# Design review: a minibinder against lactoylglutathione lyase

The target is lactoylglutathione lyase from Eubacteriales: MDKPIEDMRLAQIGFLVNDIEKTKKEFARFFGVEEPETVNSGEFEITKTQYRGEPAPKAKCYMTFFYFGDLQMELIQPNEEPSIWKEHLEQFGEGIHHISFNVKGMQKTISACEDWGMELLQKGEYRRGNGRYAFMDALDSLKVVVELLERDE

The starting binder is: GEERFERILARVSAYLDRYLDENGVPHVQSFTRPEFQALVDQIVAALGLTEEEVRAAIRQYAADNQEFIV

Predicted complex (target, then binder):
């Protein structure tokens, strides 16, 4: 069986949090760095978020990022609307949500992950319109959500 | 005003692009607080701007270069 992900370098570790401003302040203090800016995930006209196979036009989140070389650490505070972020936060609470890998050929890779035994939980486009992500359910096997990231350039 | 800030942002961004490339630093957010302050001081001196102007421009640079991946 061929592996579903070609580039095995870990790109991101993502957290779900209830209060992004409070938690990012704690991480900045721990790391000894300036607090990063908090940004929003963007509007549905661009993001086209699909949550469990259905359009989710109101699903949004706040995000902030810390960097360790090329490795990105992300904090996500979802809004109150249904989304995989909100679903997971409600079910499991705050903490690590996903690990991420850079991919080429998003649909092909989603299919490979599904063949491996993962379910597609959510997908969308980045707010700048220059790429896309997908969350694959590997909680039973890998104990984490696997995220696929793709840039158009 | 806004036109002045965009001009400041352009100048600070050009400095940061060169500085990060020359020093092998992929993201401006990687600096510790002392390193960040030293960078601010260097830009203030090099461009003849105030510290407040430089800090605001660096914040906007970081936001503009944020990949907005999820």
């Amino acid at each position: 069986m061929d592996k579903p992900i070609e580039d095995m370098r870990l790109a991101q570790i993502g957290f779900l949090v209830n209060d992004i401003e409070k938690t990012k302040k704690e991480f900045a203090r721990f790391f000894g760095v300036e607090e990063p800016e908090t940004v929003n995930s963007g509007e549905f006209e661009i993001t086209k978020t699909q949550y469990r196979g259905e359009p989710a036009p109101k699903a949004k989140c706040y995000m902030t990022f810390f960097y360790f070389g090329d490795l990105q650490m992300e904090l996500i505070q979802p809004n109150e609307e249904p989304s995989i972020w909100k679903e997971h936060l409600e079910q499991f609470g705050e903490g690590i949500h996903h690990i991420s890998f850079n991919v080429k050929g998003m649909q092909k890779t989603i299919s490979a992950c599904e063949d491996w035994g993962m379910e597609l939980l959510q997908k969308g486009e980045y707010r700048r319109g220059n790429g896309r992500y997908a969350f694959m359910d590997a909680l039973d096997s890998l104990k984490v959500v696997v995220e696929l990231l793709e840039r158009d350039e | 005003g806004e036109e002045r800030f965009e001009r400041i942002l352009a100048r600070v961004s050009a400095y940061l692009d060169r500085y990060l490339d020359e020093n092998g630093v992929p993201h401006v957010q990687s600096f510790t607080r002392p390193e960040f302050q030293a960078l601010v001081d260097q830009i203030v001196a090099a461009l003849g701007l105030t510290e407040e102007e430089v800090r605001a421009a660096i914040r906007q640079y970081a936001a503009d270069n944020q990949e907005f991946i999820v």

All structures and binding effects here are computed, not measured.

## Helix 3 and the C-terminal tail

The predicted grip of the A63L variant on the target tightens greatly. The starting binder cannot be placed reliably, whereas L63, in helix 3, rests against target E37 and hydrogen-bonds through its backbone to target R128. The larger side chain probably helps seat the helix. This design becomes the running best, on which further substitutions are made.

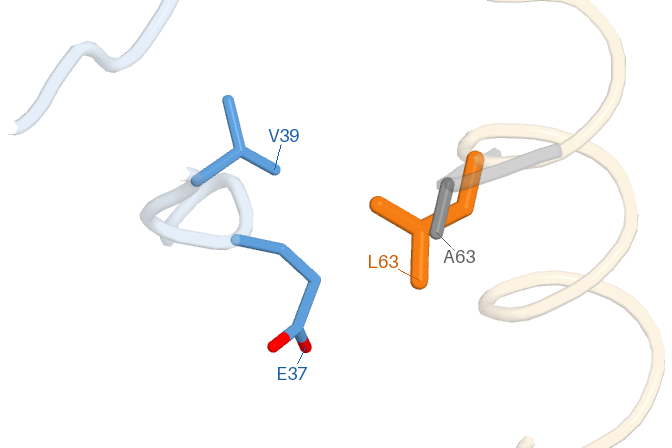
A63L beside target E37 and V39, with the old side chain gray, the new one orange and target residues blue. Only one of the repeated predictions is pictured each time, with dashes for its possible hydrogen bonds; the text follows the consensus of the predictions, so the two can differ.

Carrying L63K, the binder is predicted to bind worse than the running best. Lysine still meets target E37 but forms no salt bridge, the backbone bond to target R128 disappears, and contacts shift elsewhere. A hydrophobic side chain seems more useful here than a complementary charge, and L63 stays.

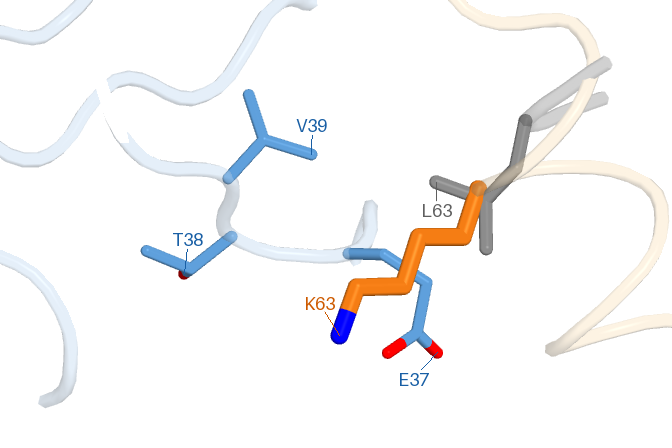
L63K beside target E37, T38 and V39.

Under S30N and V70D, predicted affinity drops sharply, and no reliable pose remains. Binder S30 had hydrogen-bonded to the backbone of target Y67, while V70 lay among target M63, W85, Y133 and F135. Burying a carboxylate there is probably costly, though S30N may share the blame. Neither is kept.

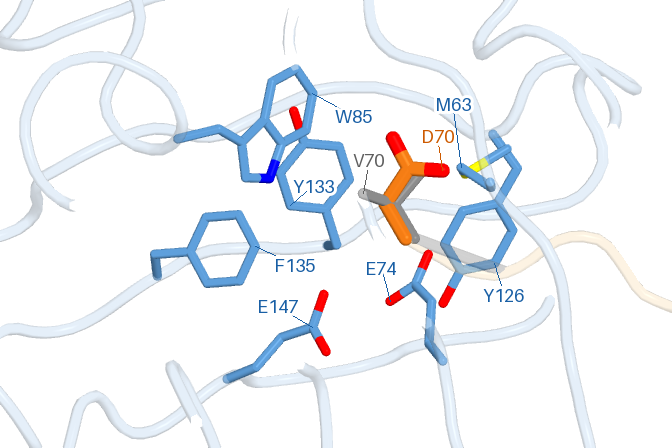
V70D with target M63, E74, W85, Y133, F135 and E147.

When introduced together, F36Y and I69M have little effect on predicted binding. In helix 2, tyrosine lies against target E34 as phenylalanine did. In the tail, methionine keeps isoleucine's contact with target Y126 and also reaches L149, without evident benefit. The running best stands.

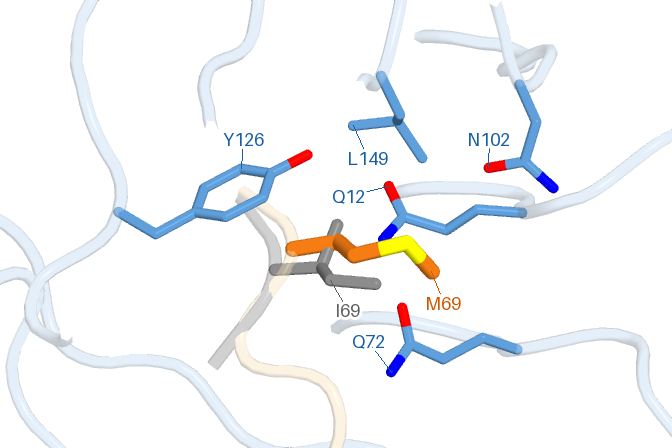
I69M near target Q12, Y126 and L149.

## The loop before helix 2 and the tail's pocket

Modelling H27F with T32L suggests far poorer binding, and both are dropped. Binder H27 leans on target Y67, whereas phenylalanine finds no lasting partner. Position 32 only grazes the target around G32 and V33 with either side chain, so H27F is the likelier cause, although it is not isolated.

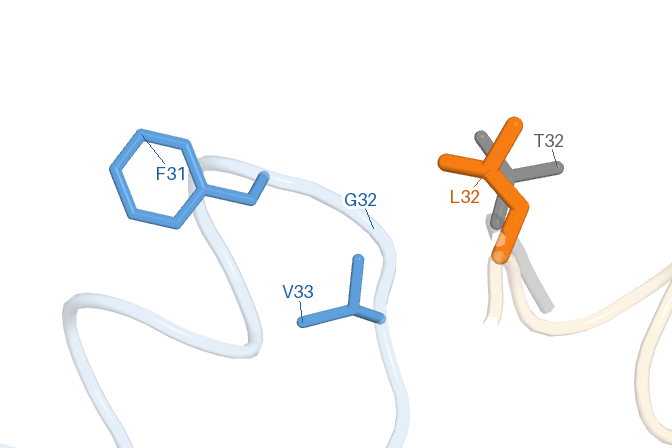
T32L near target F31, G32 and V33.

The predicted effect of L63Y with V70P, judged against the running best, is an improvement. Y63 trades target E37 for V39, keeps the backbone bond to R128 and adds a hydrogen bond to R127. P70 stays in the pocket, exchanging target F135 for Y126, while binder Q66, E67 and F68 gain contacts with target Y67, Q72 and F65, respectively. Tyrosine's reach and proline's rigidity may both help, and both carry forward.

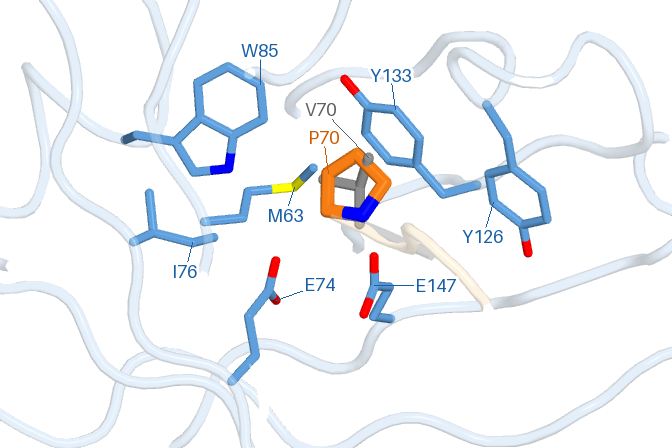
V70P among target M63, W85, Y126 and Y133.

The modelled grip of the variant with I69E and P70Q loosens greatly. E69 retains isoleucine's contacts with target Q12, Y126 and L149, but sets a charge against nonpolar surface. Q70 gains a backbone hydrogen bond to target H98 while leaving W85 and Y126. The tail's end probably needs to be hydrophobic, and the pair is discarded.

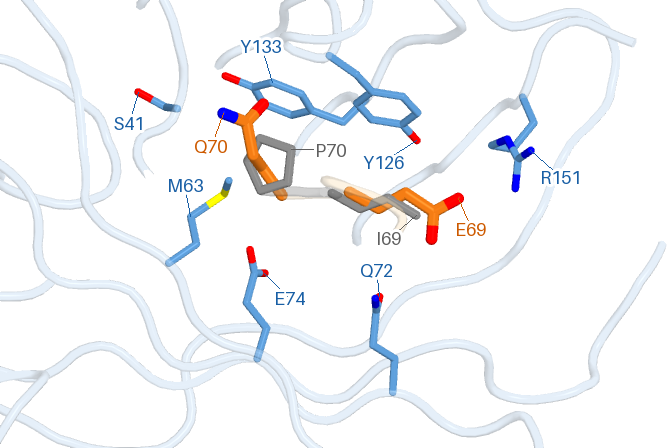
I69E and P70Q with target M63, Q72, Y126 and Y133.

Carrying T32P and Q66I, the binder is expected to bind worse than the running best. Position 32 remains peripheral, though neighboring binder R33 stops packing against target E34. I66 keeps target F65 and R128 but loses Y67, to which glutamine's amide can hydrogen-bond. Either change could matter, and neither is retained.

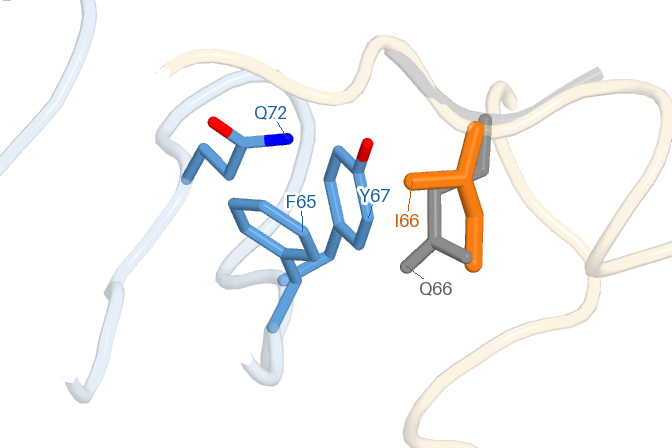
Q66I beside target F65, Y67 and Q72.

Under H27I, computed affinity falls steeply. Isoleucine gives up histidine's contact with target Y67, and the loop's contacts rearrange: binder V25 and S30 now lie against Y67, but S30 loses its hydrogen bond and P26 leaves target G69. A new salt bridge from binder E22 to target R9 does not compensate. Branching near the backbone may fit poorly, and H27 stays.

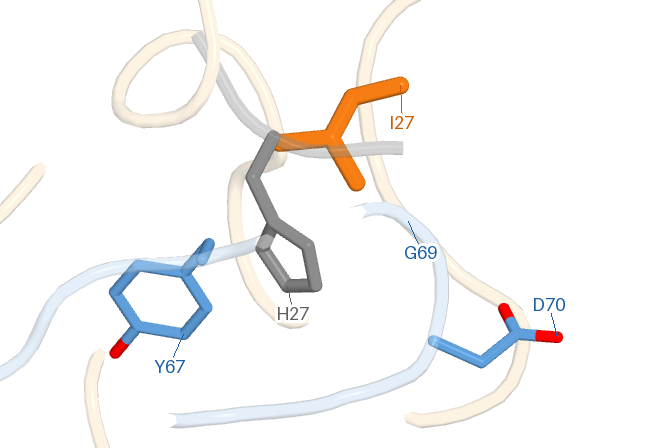
H27I near target Y67, G69 and D70.

When introduced into this binder, F31S severely impairs predicted binding and is rejected. Both side chains merely brush the target near V33, so direct contacts do not explain the result. Binder Q29 and R33 lose their packing against target Y67 and E34, respectively, suggesting that bulk at position 31 supports the loop's shape.

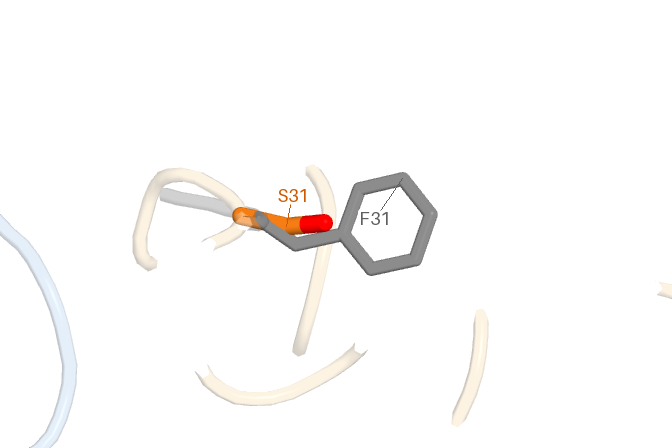
F31S, with no target residue close enough to be drawn.

Modelling P26K with F31L suggests better binding, and this design becomes the running best. Where proline touched target G69, K26 forms a salt bridge with target D70. L31 remains marginal to the interface but preserves hydrophobic bulk. Binder R55 gains a salt bridge to target E34, and E67 a hydrogen bond to target N130, while binder S30 loses its bond. The charge pair at position 26 is a plausible contributor, but is not tested alone.

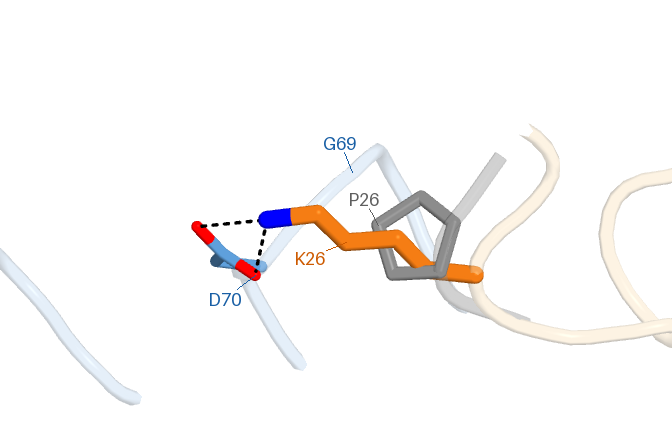
P26K beside target G69 and D70.

## Around target Y67 and R151

The computed effect of Q66R on binding is a large reduction. Arginine keeps target F65 and R128 but hydrogen-bonds to the backbone of target E37 in place of Y67. Binder E67 and F68 also lose target Q72 and F65, respectively. The longer side chain seems to unsettle the tail, and Q66 remains.

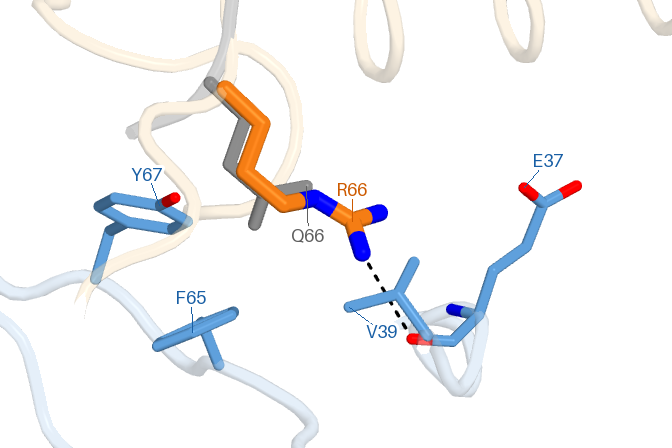
Q66R with target E37, V39, F65 and Y67.

With R59K and E67Q, the predicted grip neither tightens nor loosens appreciably. K59, in helix 3, forms a salt bridge with target E37, which arginine hardly reached. Q67 keeps target N130 and R151 as partners but loses the salt bridge to R151 and the backbone bond to Q72. Gains and losses may cancel, or each may be minor. Neither substitution is adopted.

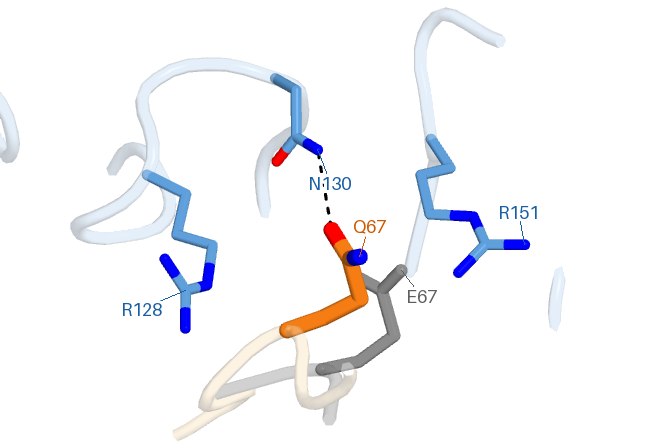
E67Q near target R128, N130 and R151.

Carrying H27M, the binder is predicted to bind like the running best, which keeps H27. Methionine maintains histidine's contact with target Y67, as phenylalanine and isoleucine do not. Its flexible, unbranched chain suggests that fit matters more here than aromaticity or hydrophobicity.

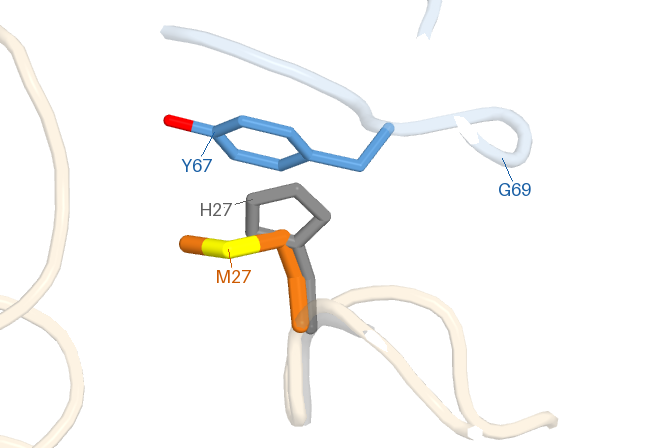
H27M beside target Y67 and G69.

Under F36K and E67M, modelled affinity holds about steady. K36 turns a packing contact with target E34 into a salt bridge, while binder R33 loses its own bridge to that residue. M67 gives up glutamate's polar bonds and lies against target Y126 and R151. The charge at position 67 again looks dispensable, at least in combination. The running best is unchanged.

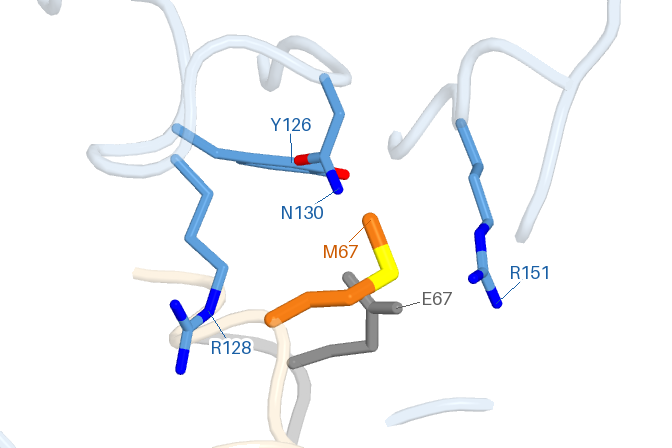
E67M with target Y126, R128, N130 and R151.

## The tail and the loop's edge

When introduced together, T32S and P70V impair predicted binding and are set aside. S32 is as peripheral as threonine, and valine touches the same pocket residues as proline. However, binder Q66 loses target Y67, and E67 its backbone bond to target Q72. Proline may help by holding the preceding tail in shape, though T32S could contribute.

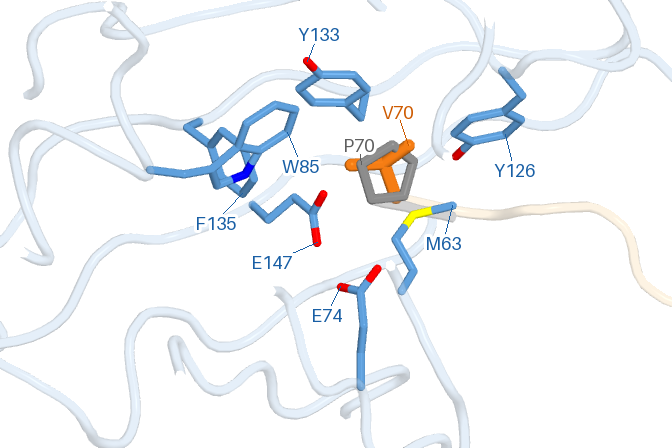
P70V among target M63, W85, Y126 and Y133.

Modelling E67F with I69L suggests far poorer binding, with no dependable placement of the binder. E67 had engaged target Q72, N130 and R151, and I69 target Q12, Y126 and L149. A rigid ring may not fit where glutamine and methionine do, but without a pose the cause is unresolved. Neither carries forward.

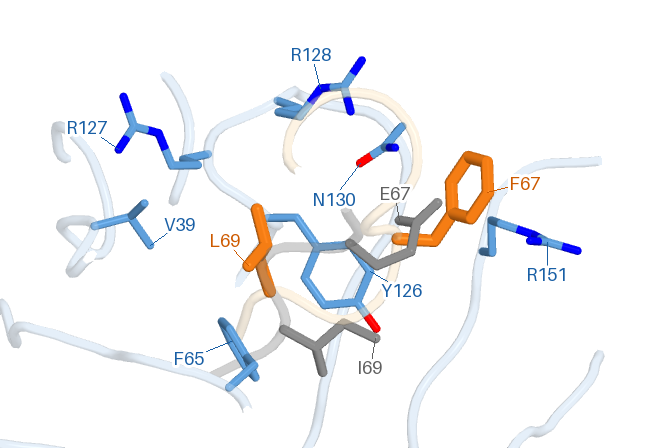
E67F and I69L with target F65, Y126, R128, N130 and R151.

Judged against the running best, L31Y with Q66V reduces predicted binding, and both are dropped. Y31 skims target V33, much as leucine did. V66 keeps target F65 and R128 but loses Y67, like every replacement tried for this glutamine. The links from binder R55 to target E34 and from binder E67 to target N130 also vanish, and either substitution could be responsible.

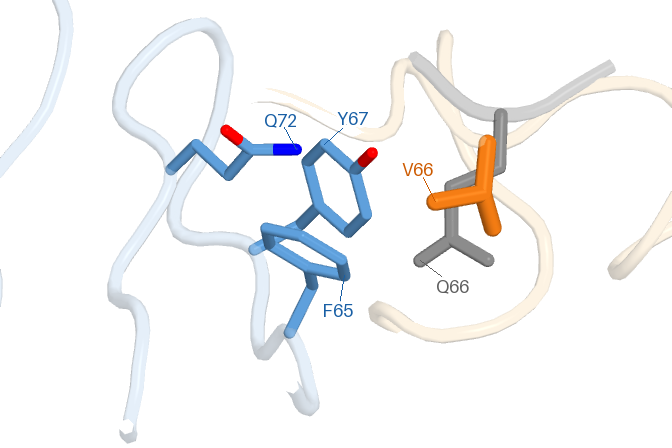
Q66V beside target F65, Y67 and Q72.

The computed grip of the variant with F68V and P70R loosens greatly. F68 had nestled among target V39, F65, R127 and R128, whereas valine moves to target Y126 and L149. R70 forms salt bridges with target E74 and E147, yet the tail loses its bonds to target Y67 and Q72. The new charge pairs apparently cannot offset a displaced tail, and the design is not kept.

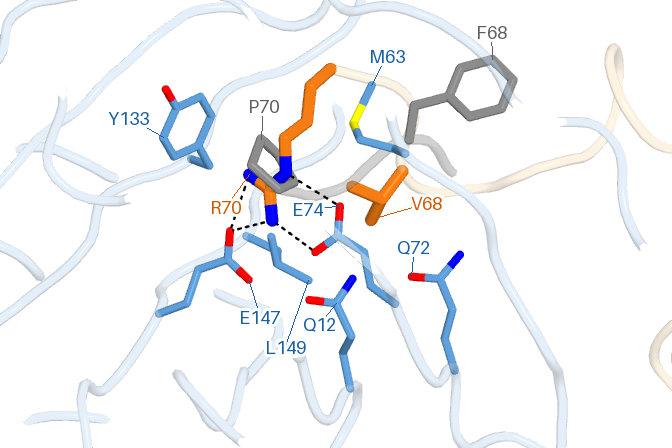
F68V and P70R, with the old binder laid onto the new pose, near target M63, E74, Y133, E147 and L149.

## The whole interface

The best design overall carries P26K, F31L, A63Y and V70P relative to the start, and is predicted to bind far better, with a confidently modelled interface: GEERFERILARVSAYLDRYLDENGVKHVQSLTRPEFQALVDQIVAALGLTEEEVRAAIRQYAYDNQEFIP

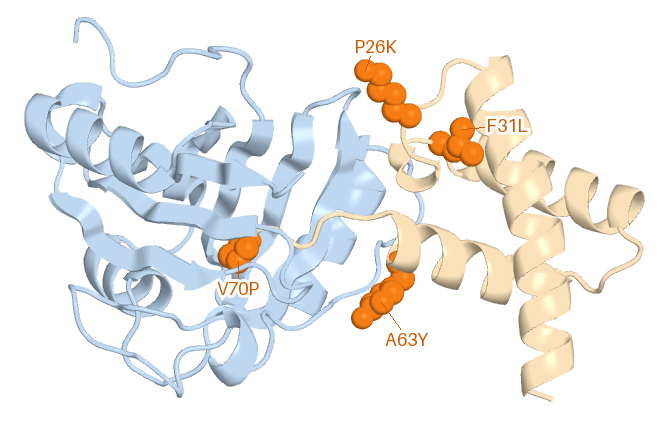
The final complex, with the target pale blue, the binder pale orange and side chains that differ from the start as orange spheres.

The predictions favor a hydrophobic tail end, with binder F68 against target V39 and F65, I69 against target Y126 and L149, and a compact residue, preferably P70, among target M63, W85, Y126 and Y133. Just upstream, they favor a large uncharged residue such as Y63, and Q66 hydrogen-bonding to target Y67. Binder position 67, beside target R151, appears to accept several flexible side chains.

In the binder's loop, they favor histidine or methionine at 27 against target Y67, hydrophobic bulk at 31 and probably lysine at 26 facing target D70. Binder R33 and R55 supply positive charge around target E34.

The predictions argue against isoleucine at 27, serine at 31, lysine at 63 and arginine at 66. On evidence from paired substitutions only, they also disfavor phenylalanine at 27, branched hydrophobic residues at 66, a smaller residue at 68, E67F with I69L, and polar or charged side chains at 69 and 70.